User: Which surface of this bacterial MaoC-like domain-containing protein does the 80-residue minibinder cover?

Target: MLIREMKLGDSASVTKTVTETDVYLFAGITGDLNPAHTNEVSASQTQFGGRIAHGILGAGFISAVLGMKLPGPGTIYLGQELKFTKPVYIGDTVTATCTVRELFPEKNIVKLDTVCTNQHGDVVIKGVATAMPPKEA

Starting binder: SEEEEEEAALEAEMAALRAQARIVNDLQMRTFERKEAIGGRDPRAAAILQMIMQRYQDIKDRIHARIDEVDEALDEIRFQ

Modelled complex:
């Protein structure tokens, strides 16, 4: 999607259930083996009451929206501001929604409001993405 | 309740700010398209259009600064 085709308020989303496999693969890829993500006995003793996904794993679904849907293939992901507002538990279904908030046509840059919600409608992640849409040929 | 009334007022202001942002962004995009259509053929007209785009950007910056303030106030109500 080219920047001239975008309007403020355009949005797209991705939904995925976060599995134990997802969390353990992410822990292996990143080296973040914190017991909060990997050890149910230890995690059950915390304020969370069980294992939680890495916050940044959940934010990865924002990248999927940007890269696959809005602006879509050919997009360069430039930056991301994030707040982690509630935990994501193994088994939670997360929906990442990106909404165009500002367009910079001369720079070929878009800023998007980015929100992740769980299956209960709770906001678990909130922030702003900066991306470069694909260029005209 | 006072908190519910405050949240509603902030949401109404947010909606108005986003509507203003849409209008200014559309004006800036149209100005950009005019500048691109000129290309290098009329440097003075291109310079004027660039100045107009910058004035729209200044307006957008003020709108988004207020949006950020309103959003932070809403977060304080919602995320205790």
């Amino acid at each position: 999607m080219l920047i001239r085709e975008m309007k403020l308020g355009d949005s797209a989303s991705v939904t995925k259930t976060v599995t134990e496999t997802d969390v353990y693969l992410f822990a292996g890829i990143t080296g973040d083996l914190n017991p909060a993500h990997t050890n149910e006995v230890s995690a059950s003793q915390t304020q969370f009451g069980g294992r939680i996904a890495h916050g940044i794993l959940g934010a990865g679904f924002i990248s999927a929206v940007l890269g696959m849907k809005l602006p879509g293939p050919g997009t360069i992901y430039l930056g991301q501001e994030l707040k982690f507002t509630k935990p994501v538990y193994i088994g939670d279904t997360v929906t990442a929604t990106c909404t165009v908030r500002e367009l910079f046509p001369e720079k070929n840059i878009v800023k998007l409001d980015t929100v992740c919600t769980n299956q209960h409608g709770d906001v678990v992640i909130k922030g702003v993405a900066t991306a470069m849409p694909p260029k005209e040929a | 309740s006072e908190e519910e009334e405050e949240e509603a007022a902030l949401e109404a202001e947010m909606a108005a700010l986003r509507a203003q942002a849409r209008i200014v962004n559309d004006l800036q995009m149209r100005t950009f398209e005019r500048k691109e259509a000129i290309g290098g053929r009329d440097p003075r007209a291109a310079a004027i259009l660039q100045m107009i785009m910058q004035r729209y950007q200044d307006i957008k910056d003020r709108i988004h600064a207020r949006i950020d303030e309103v959003d932070e106030a809403l977060d304080e109500i919602r995320f205790q």

Reply: Its two helices lie across a patch of strands, loops and helical turns. Binder helix 1 covers the target's nonpolar L8, L103 and P105, while helix 2 runs from the target's acidic E106 and E102 to its basic R101, K126 and K83. The structures and all changes in binding are predictions, not measurements. Each mutant is compared with its parent, the best design so far.

User: What happens with F to V at position 32 and D to R at position 75?

Reply: Binder F32 rests against target P105 and E106, and binder D75 forms salt bridges with target K83 and K126. Predicted affinity falls sharply, and no reliable binding pose emerges. Arginine probably repels the lysines, and valine covers less surface than phenylalanine, but either replacement could be responsible.

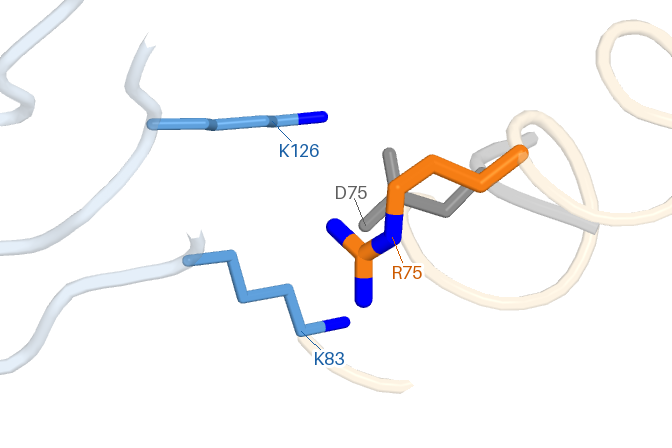
D to R at position 75, overlaid on the parent's pose, with the old side chain gray, the new one orange and target K83 and K126 blue. Throughout, dashed lines are the polar contacts of just the one model drawn; the text follows the consensus of the predictions, so the two can differ.

User: And N to Y at position 25?

Reply: The asparagine nestles against target L8 and L103. This mutant is computed to be strongly unfavorable. Its placement is uncertain, though a bulky ring plausibly does not fit where the helix approaches these leucines.

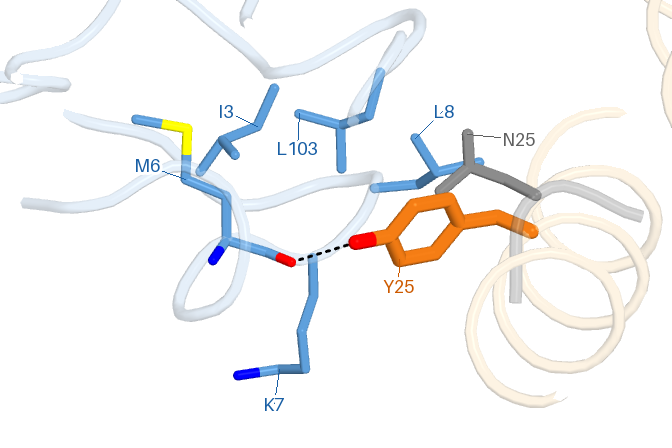
N to Y at position 25, with target I3, M6, K7, L8 and L103.

User: What about N to S at position 25 with H to I at position 64?

Reply: Binder N25 touches those same leucines, and H64 on helix 2 lies against target R101 and E102. Predicted affinity falls, with no dependable pose to inspect. Isoleucine may suit those charged neighbors poorly, but this pair cannot separate the two effects.

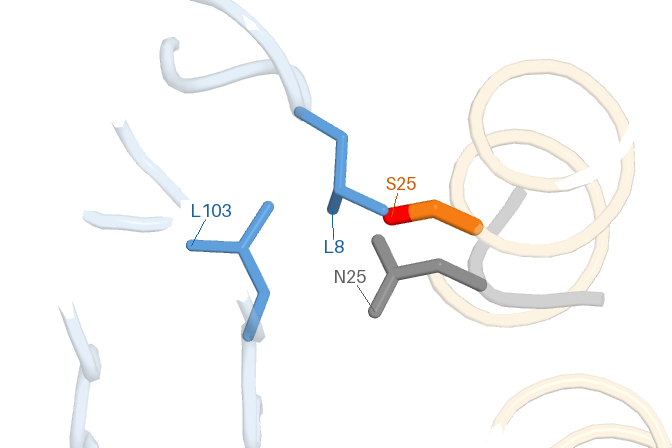
N to S at position 25, with target L8 and L103.

User: How do R to H at position 22 and F to Y at position 32 fare?

Reply: On helix 1, R22 contacts target L8, and F32 covers target P105 and E106. The combination is computed to be unfavorable, and the binding geometry is unresolved. Histidine's shorter reach or tyrosine's added hydroxyl might disturb the packing.

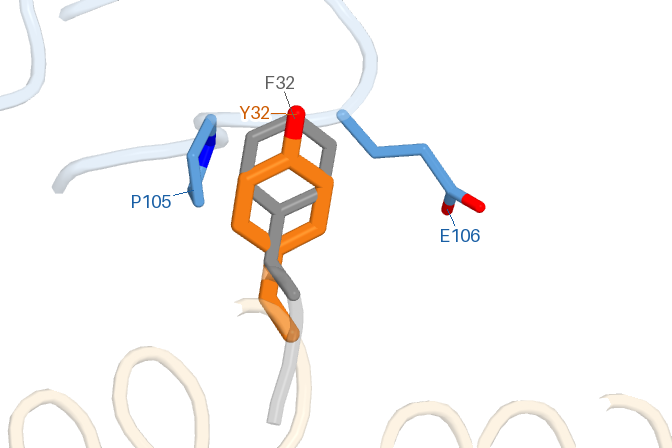
F to Y at position 32, with target P105 and E106.

User: What does Q to L at position 57 do?

Reply: This helix 2 glutamine hydrogen-bonds to target E102 and leans on target F104. Predicted affinity falls steeply, and the binder cannot be placed reliably. Leucine cannot donate a side-chain hydrogen bond, which suggests that the polar contact matters in this parent.

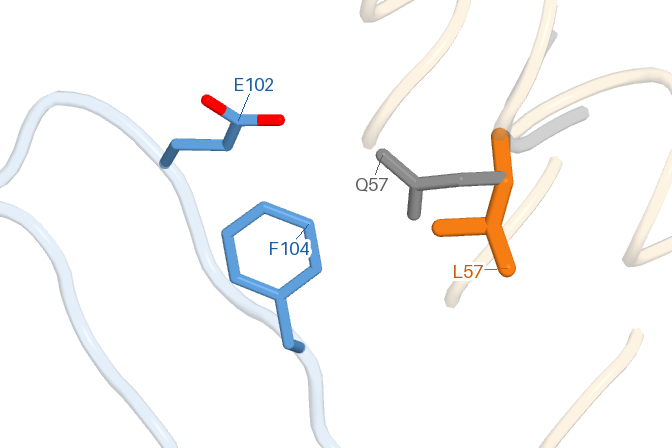
Q to L at position 57, with target E102 and F104.

User: And A to L at position 21?

Reply: The alanine, on helix 1, only grazes target L8. The replacement is computed to be unfavorable. There is no trustworthy pose, but there may be too little room for leucine, even beside a nonpolar neighbor.

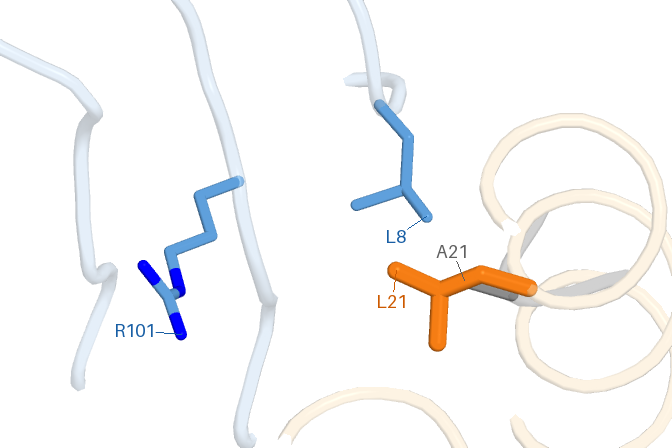
A to L at position 21, with target L8 and R101.

User: What about N to T at position 25 with K to Q at position 60?

Reply: Binder N25 meets target L8 and L103, while binder K60 forms a salt bridge with target E102 and a hydrogen bond to the L103 backbone. Predicted affinity falls a long way, leaving the new contacts uncertain. Glutamine removes a useful-looking charge, and threonine's branching is awkward in a helix, so either may contribute.

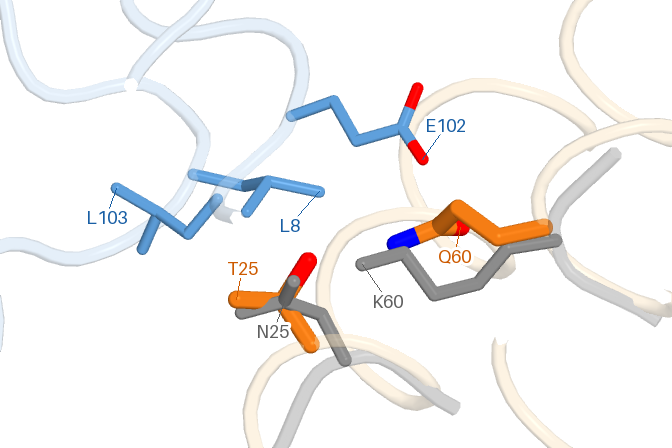
N to T at position 25 and K to Q at position 60, overlaid on the parent's pose, with target L8, E102 and L103.

User: How does R to E at position 30 turn out?

Reply: This helix 1 arginine has no lasting contact with the target. The mutant is computed to be highly unfavorable and has no settled pose. Direct contacts do not explain this, although reversing a charge could affect the binder's own stability.

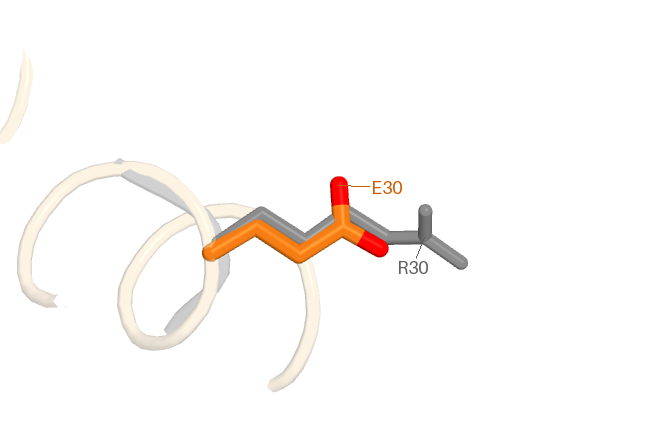
R to E at position 30, overlaid on the parent's pose, with no target residue close enough to draw.

User: And D to N at position 75?

Reply: The aspartate, near the end of helix 2, pairs with target K83 and K126. Predicted affinity falls sharply, without a convincing pose. Asparagine keeps nearly the same shape but is neutral, so the negative charge is probably what these lysines need.

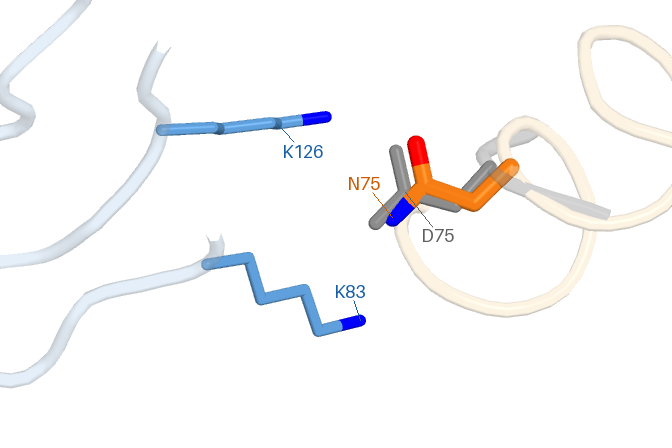
D to N at position 75, overlaid on the parent's pose, with target K83 and K126.

User: What comes of D to L at position 68?

Reply: Binder D68, on helix 2, forms a salt bridge with target R101. The replacement is computed to be unfavorable. The new arrangement is unclear, but leucine would deprive that arginine of a charged partner.

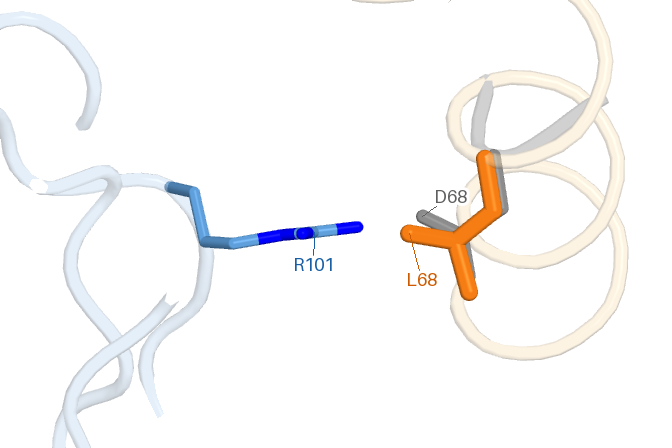
D to L at position 68, overlaid on the parent's pose, with target R101.

User: What about N to S at position 25 alone?

Reply: The parent's asparagine sits against target L8 and L103. Predicted affinity rises, and this mutant becomes the parent. Serine keeps the L8 contact, binder D26 gains a salt bridge with target K7, and binder M29 reaches target I3, while binder Q57 leaves target F104. A smaller side chain may let helix 1 settle closer, consistent with the tyrosine result. It also points to isoleucine at position 64 as the likely liability in the earlier pair.

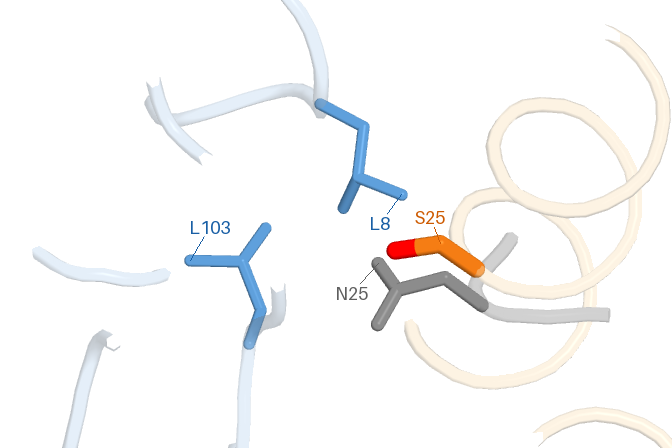
N to S at position 25, beside target L8 and L103.

User: How about F to G at position 32 with E to V at position 33?

Reply: Binder F32 lies over target P105 and E106, and binder E33 just brushes target R4. The pair is computed to be very unfavorable, with no well-defined pose. Glycine removes the ring's packing, and both new residues tend to form helices less readily, so several causes are possible.

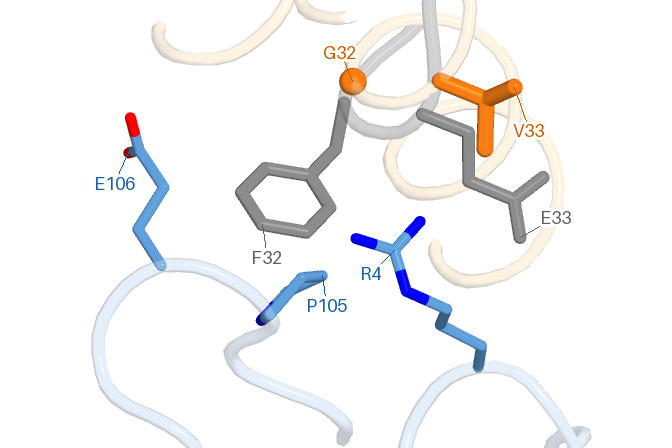
F to G at position 32 and E to V at position 33, overlaid on the parent's pose, with target R4, P105 and E106.

User: And E to K at position 33 with Q to K at position 50?

Reply: Binder E33 scarcely reaches target R4, and binder Q50 hydrogen-bonds to target E106. This mutant is computed to be favorable, and both replacements pass into the parent. K33 lies along R4 and hydrogen-bonds to its backbone, whereas K50 makes no persistent contact. Binder E36 gains a salt bridge with R4, and binder Q57 returns to target F104. Meanwhile, binder D26 loses target K7, and binder M29 loses target I3 and L103. The closer engagement of R4 is a plausible reason, though neither replacement is tested alone.

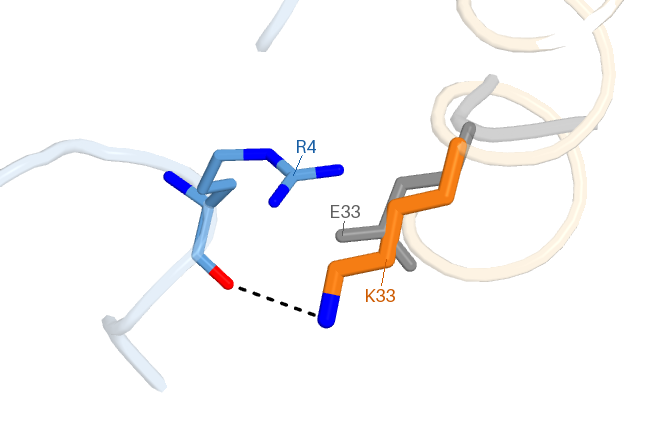
E to K at position 33, with target R4.

User: What follows from R to M at position 18 and D to S at position 71?

Reply: Both make salt bridges, binder R18 with target D113 and binder D71 with target K126. Predicted affinity falls. Neither new residue stays in contact, and binder D75 and F79 lose target K83 and T85, respectively. Removing the charge pairs probably loosens this end of the interface.

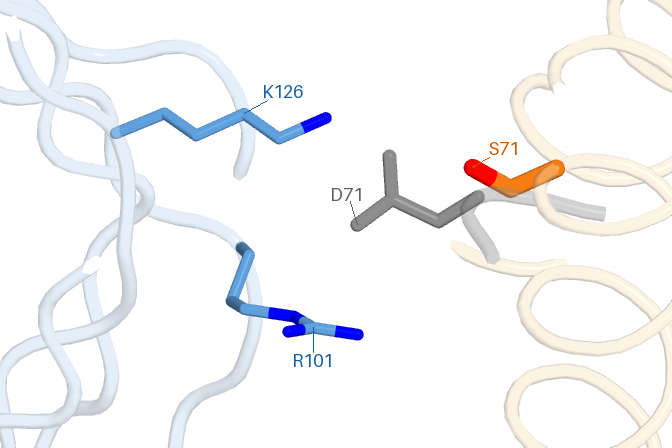
D to S at position 71, with target R101 and K126.

User: And Q to T at position 28?

Reply: This helix 1 glutamine lightly touches target L103 and P105. The replacement is computed to be unfavorable. Threonine rests against P105, and binder Q57 gains a hydrogen bond to target E102, so the contacts do not account for the result. Threonine's weaker preference for helices might.

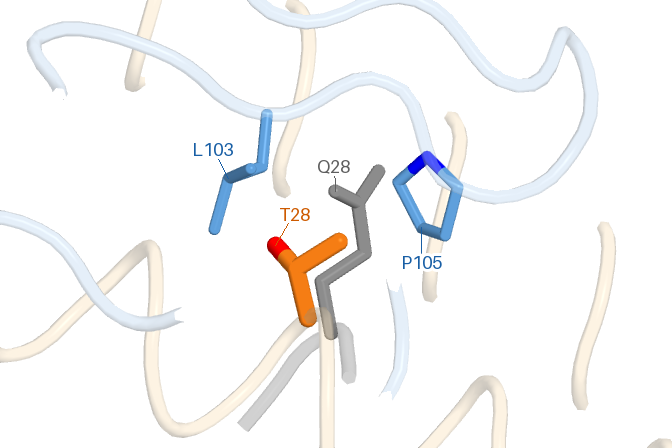
Q to T at position 28, with target L103 and P105.

User: What about R to E at position 22 with K to R at position 60?

Reply: Binder R22 leans on target L8, and binder K60 hydrogen-bonds to the backbone of target L103. Predicted affinity falls greatly, and no clear pose remains. Glutamate shortens the side chain and reverses its charge, while arginine may fit the backbone site less well than lysine. Their shares are unknown.

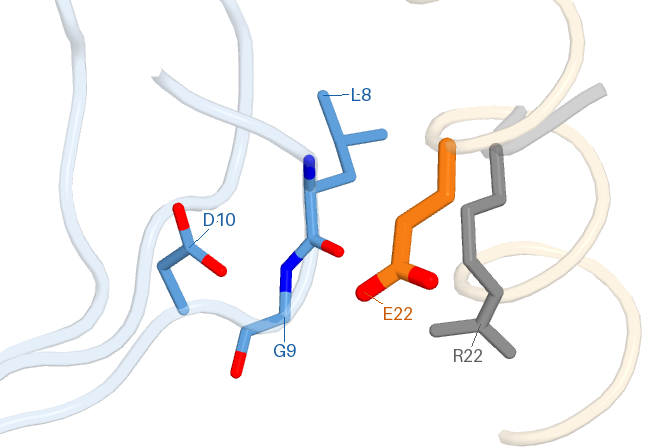
R to E at position 22, overlaid on the parent's pose, with target L8, G9 and D10.

User: How do K to Y at position 35 and F to I at position 79 fare?

Reply: Binder K35 pairs with target E106, and binder F79 covers target T85, V123 and K126. The mutant is computed to be strongly unfavorable. Neither new side chain holds a contact, binder R22 leaves target L8, and binder D75 loses its bridge to target K83. The pair seems to remove an anchor from each end of the interface.

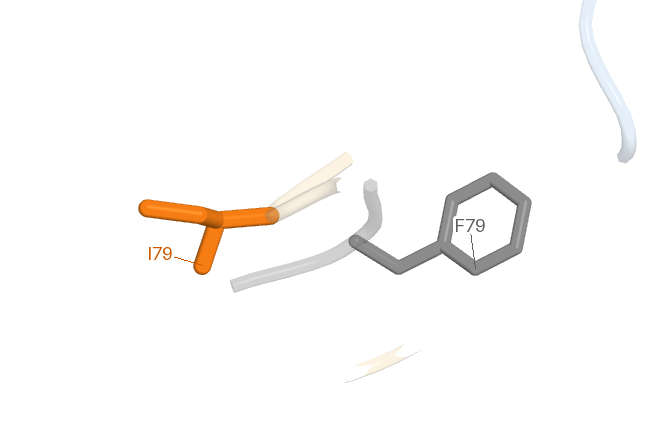
F to I at position 79, with the parent overlaid on the mutant's pose and no target residue close enough to draw.

User: What does A to Q at position 73 do?

Reply: This helix 2 alanine makes no sustained contact with the target. Predicted affinity rises, and the replacement joins the parent. Glutamine does not engage the target either, and binder D71 now sits near the like-charged target D113. The contacts leave the gain unexplained.

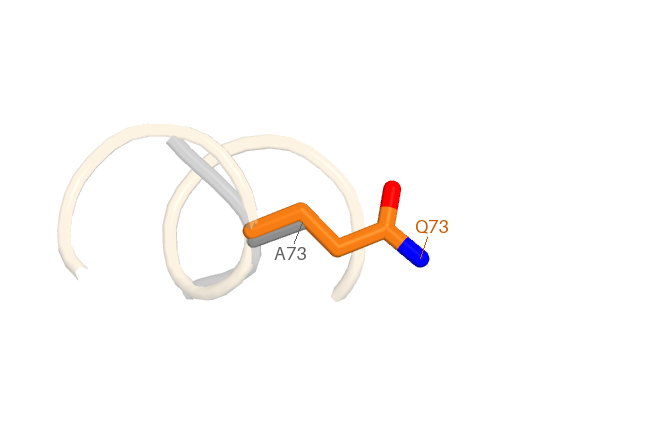
A to Q at position 73, with no target residue close enough to draw.

User: And H to M at position 64?

Reply: In this parent, the histidine rests on target E102. The replacement is computed to be unfavorable. Methionine lies against target R101 instead, and binder K60 settles against E102. Binder D71 loses its salt bridge with R101 along with its closeness to target D113. As the isoleucine pair also suggests, a nonpolar residue may be a poor match for this charged cluster.

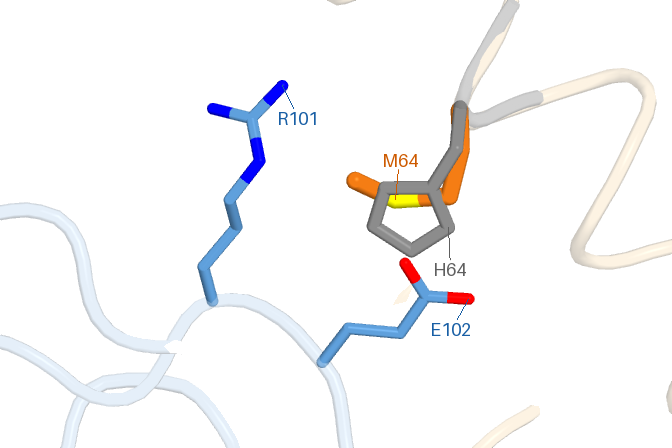
H to M at position 64, with target R101 and E102.

User: Which design is best overall?

Reply: It carries N to S at position 25, E to K at position 33, Q to K at position 50 and A to Q at position 73. Its predicted binding is far better than the starting design's, and its interface is modelled with confidence.

Final binder: SEEEEEEAALEAEMAALRAQARIVSDLQMRTFKRKEAIGGRDPRAAAILKMIMQRYQDIKDRIHARIDEVDEQLDEIRFQ

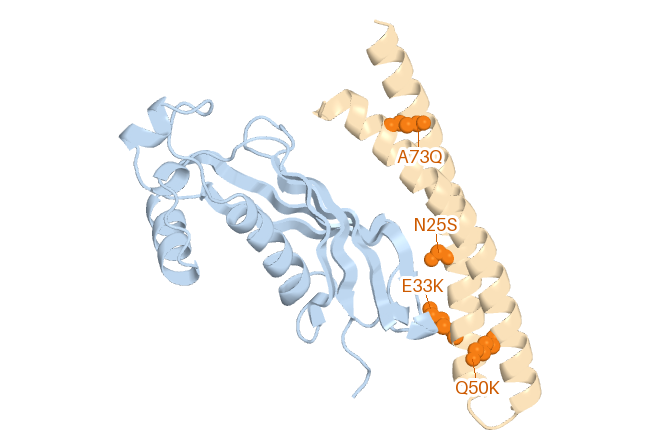
The whole final complex, with the target pale blue, the binder pale orange and the side chains that differ from the start as orange spheres.

User: What does this target want from a binder?

Reply: The predictions favor close nonpolar packing flanked by matched charges. On helix 1, that means small residues at positions 21 and 25 near target L8, with binder R22 against that leucine and binder M29 and F32 over target P105. Binder K33 and E36 engage target R4, while binder R18 and K35 supply positive partners for target D113 and E106.

On helix 2, they favor acidic residues at positions 68, 71, 72 and 75 facing target R101, K126 and K83, with the clearest evidence for 75 and 68. Lysine at 60 bonds to the target backbone, histidine at 64 suits target E102, and phenylalanine at 79 covers target T85 and V123. Support for many of these positions comes only from paired replacements or modelled contacts.

The predictions argue against bulk at 21 or 25, neutralizing 68 or 75, and nonpolar replacements at 57 or 64. They also disfavor threonine at 28 and glutamate at 30 while favoring glutamine at 73, so positions with little or no target contact deserve attention too.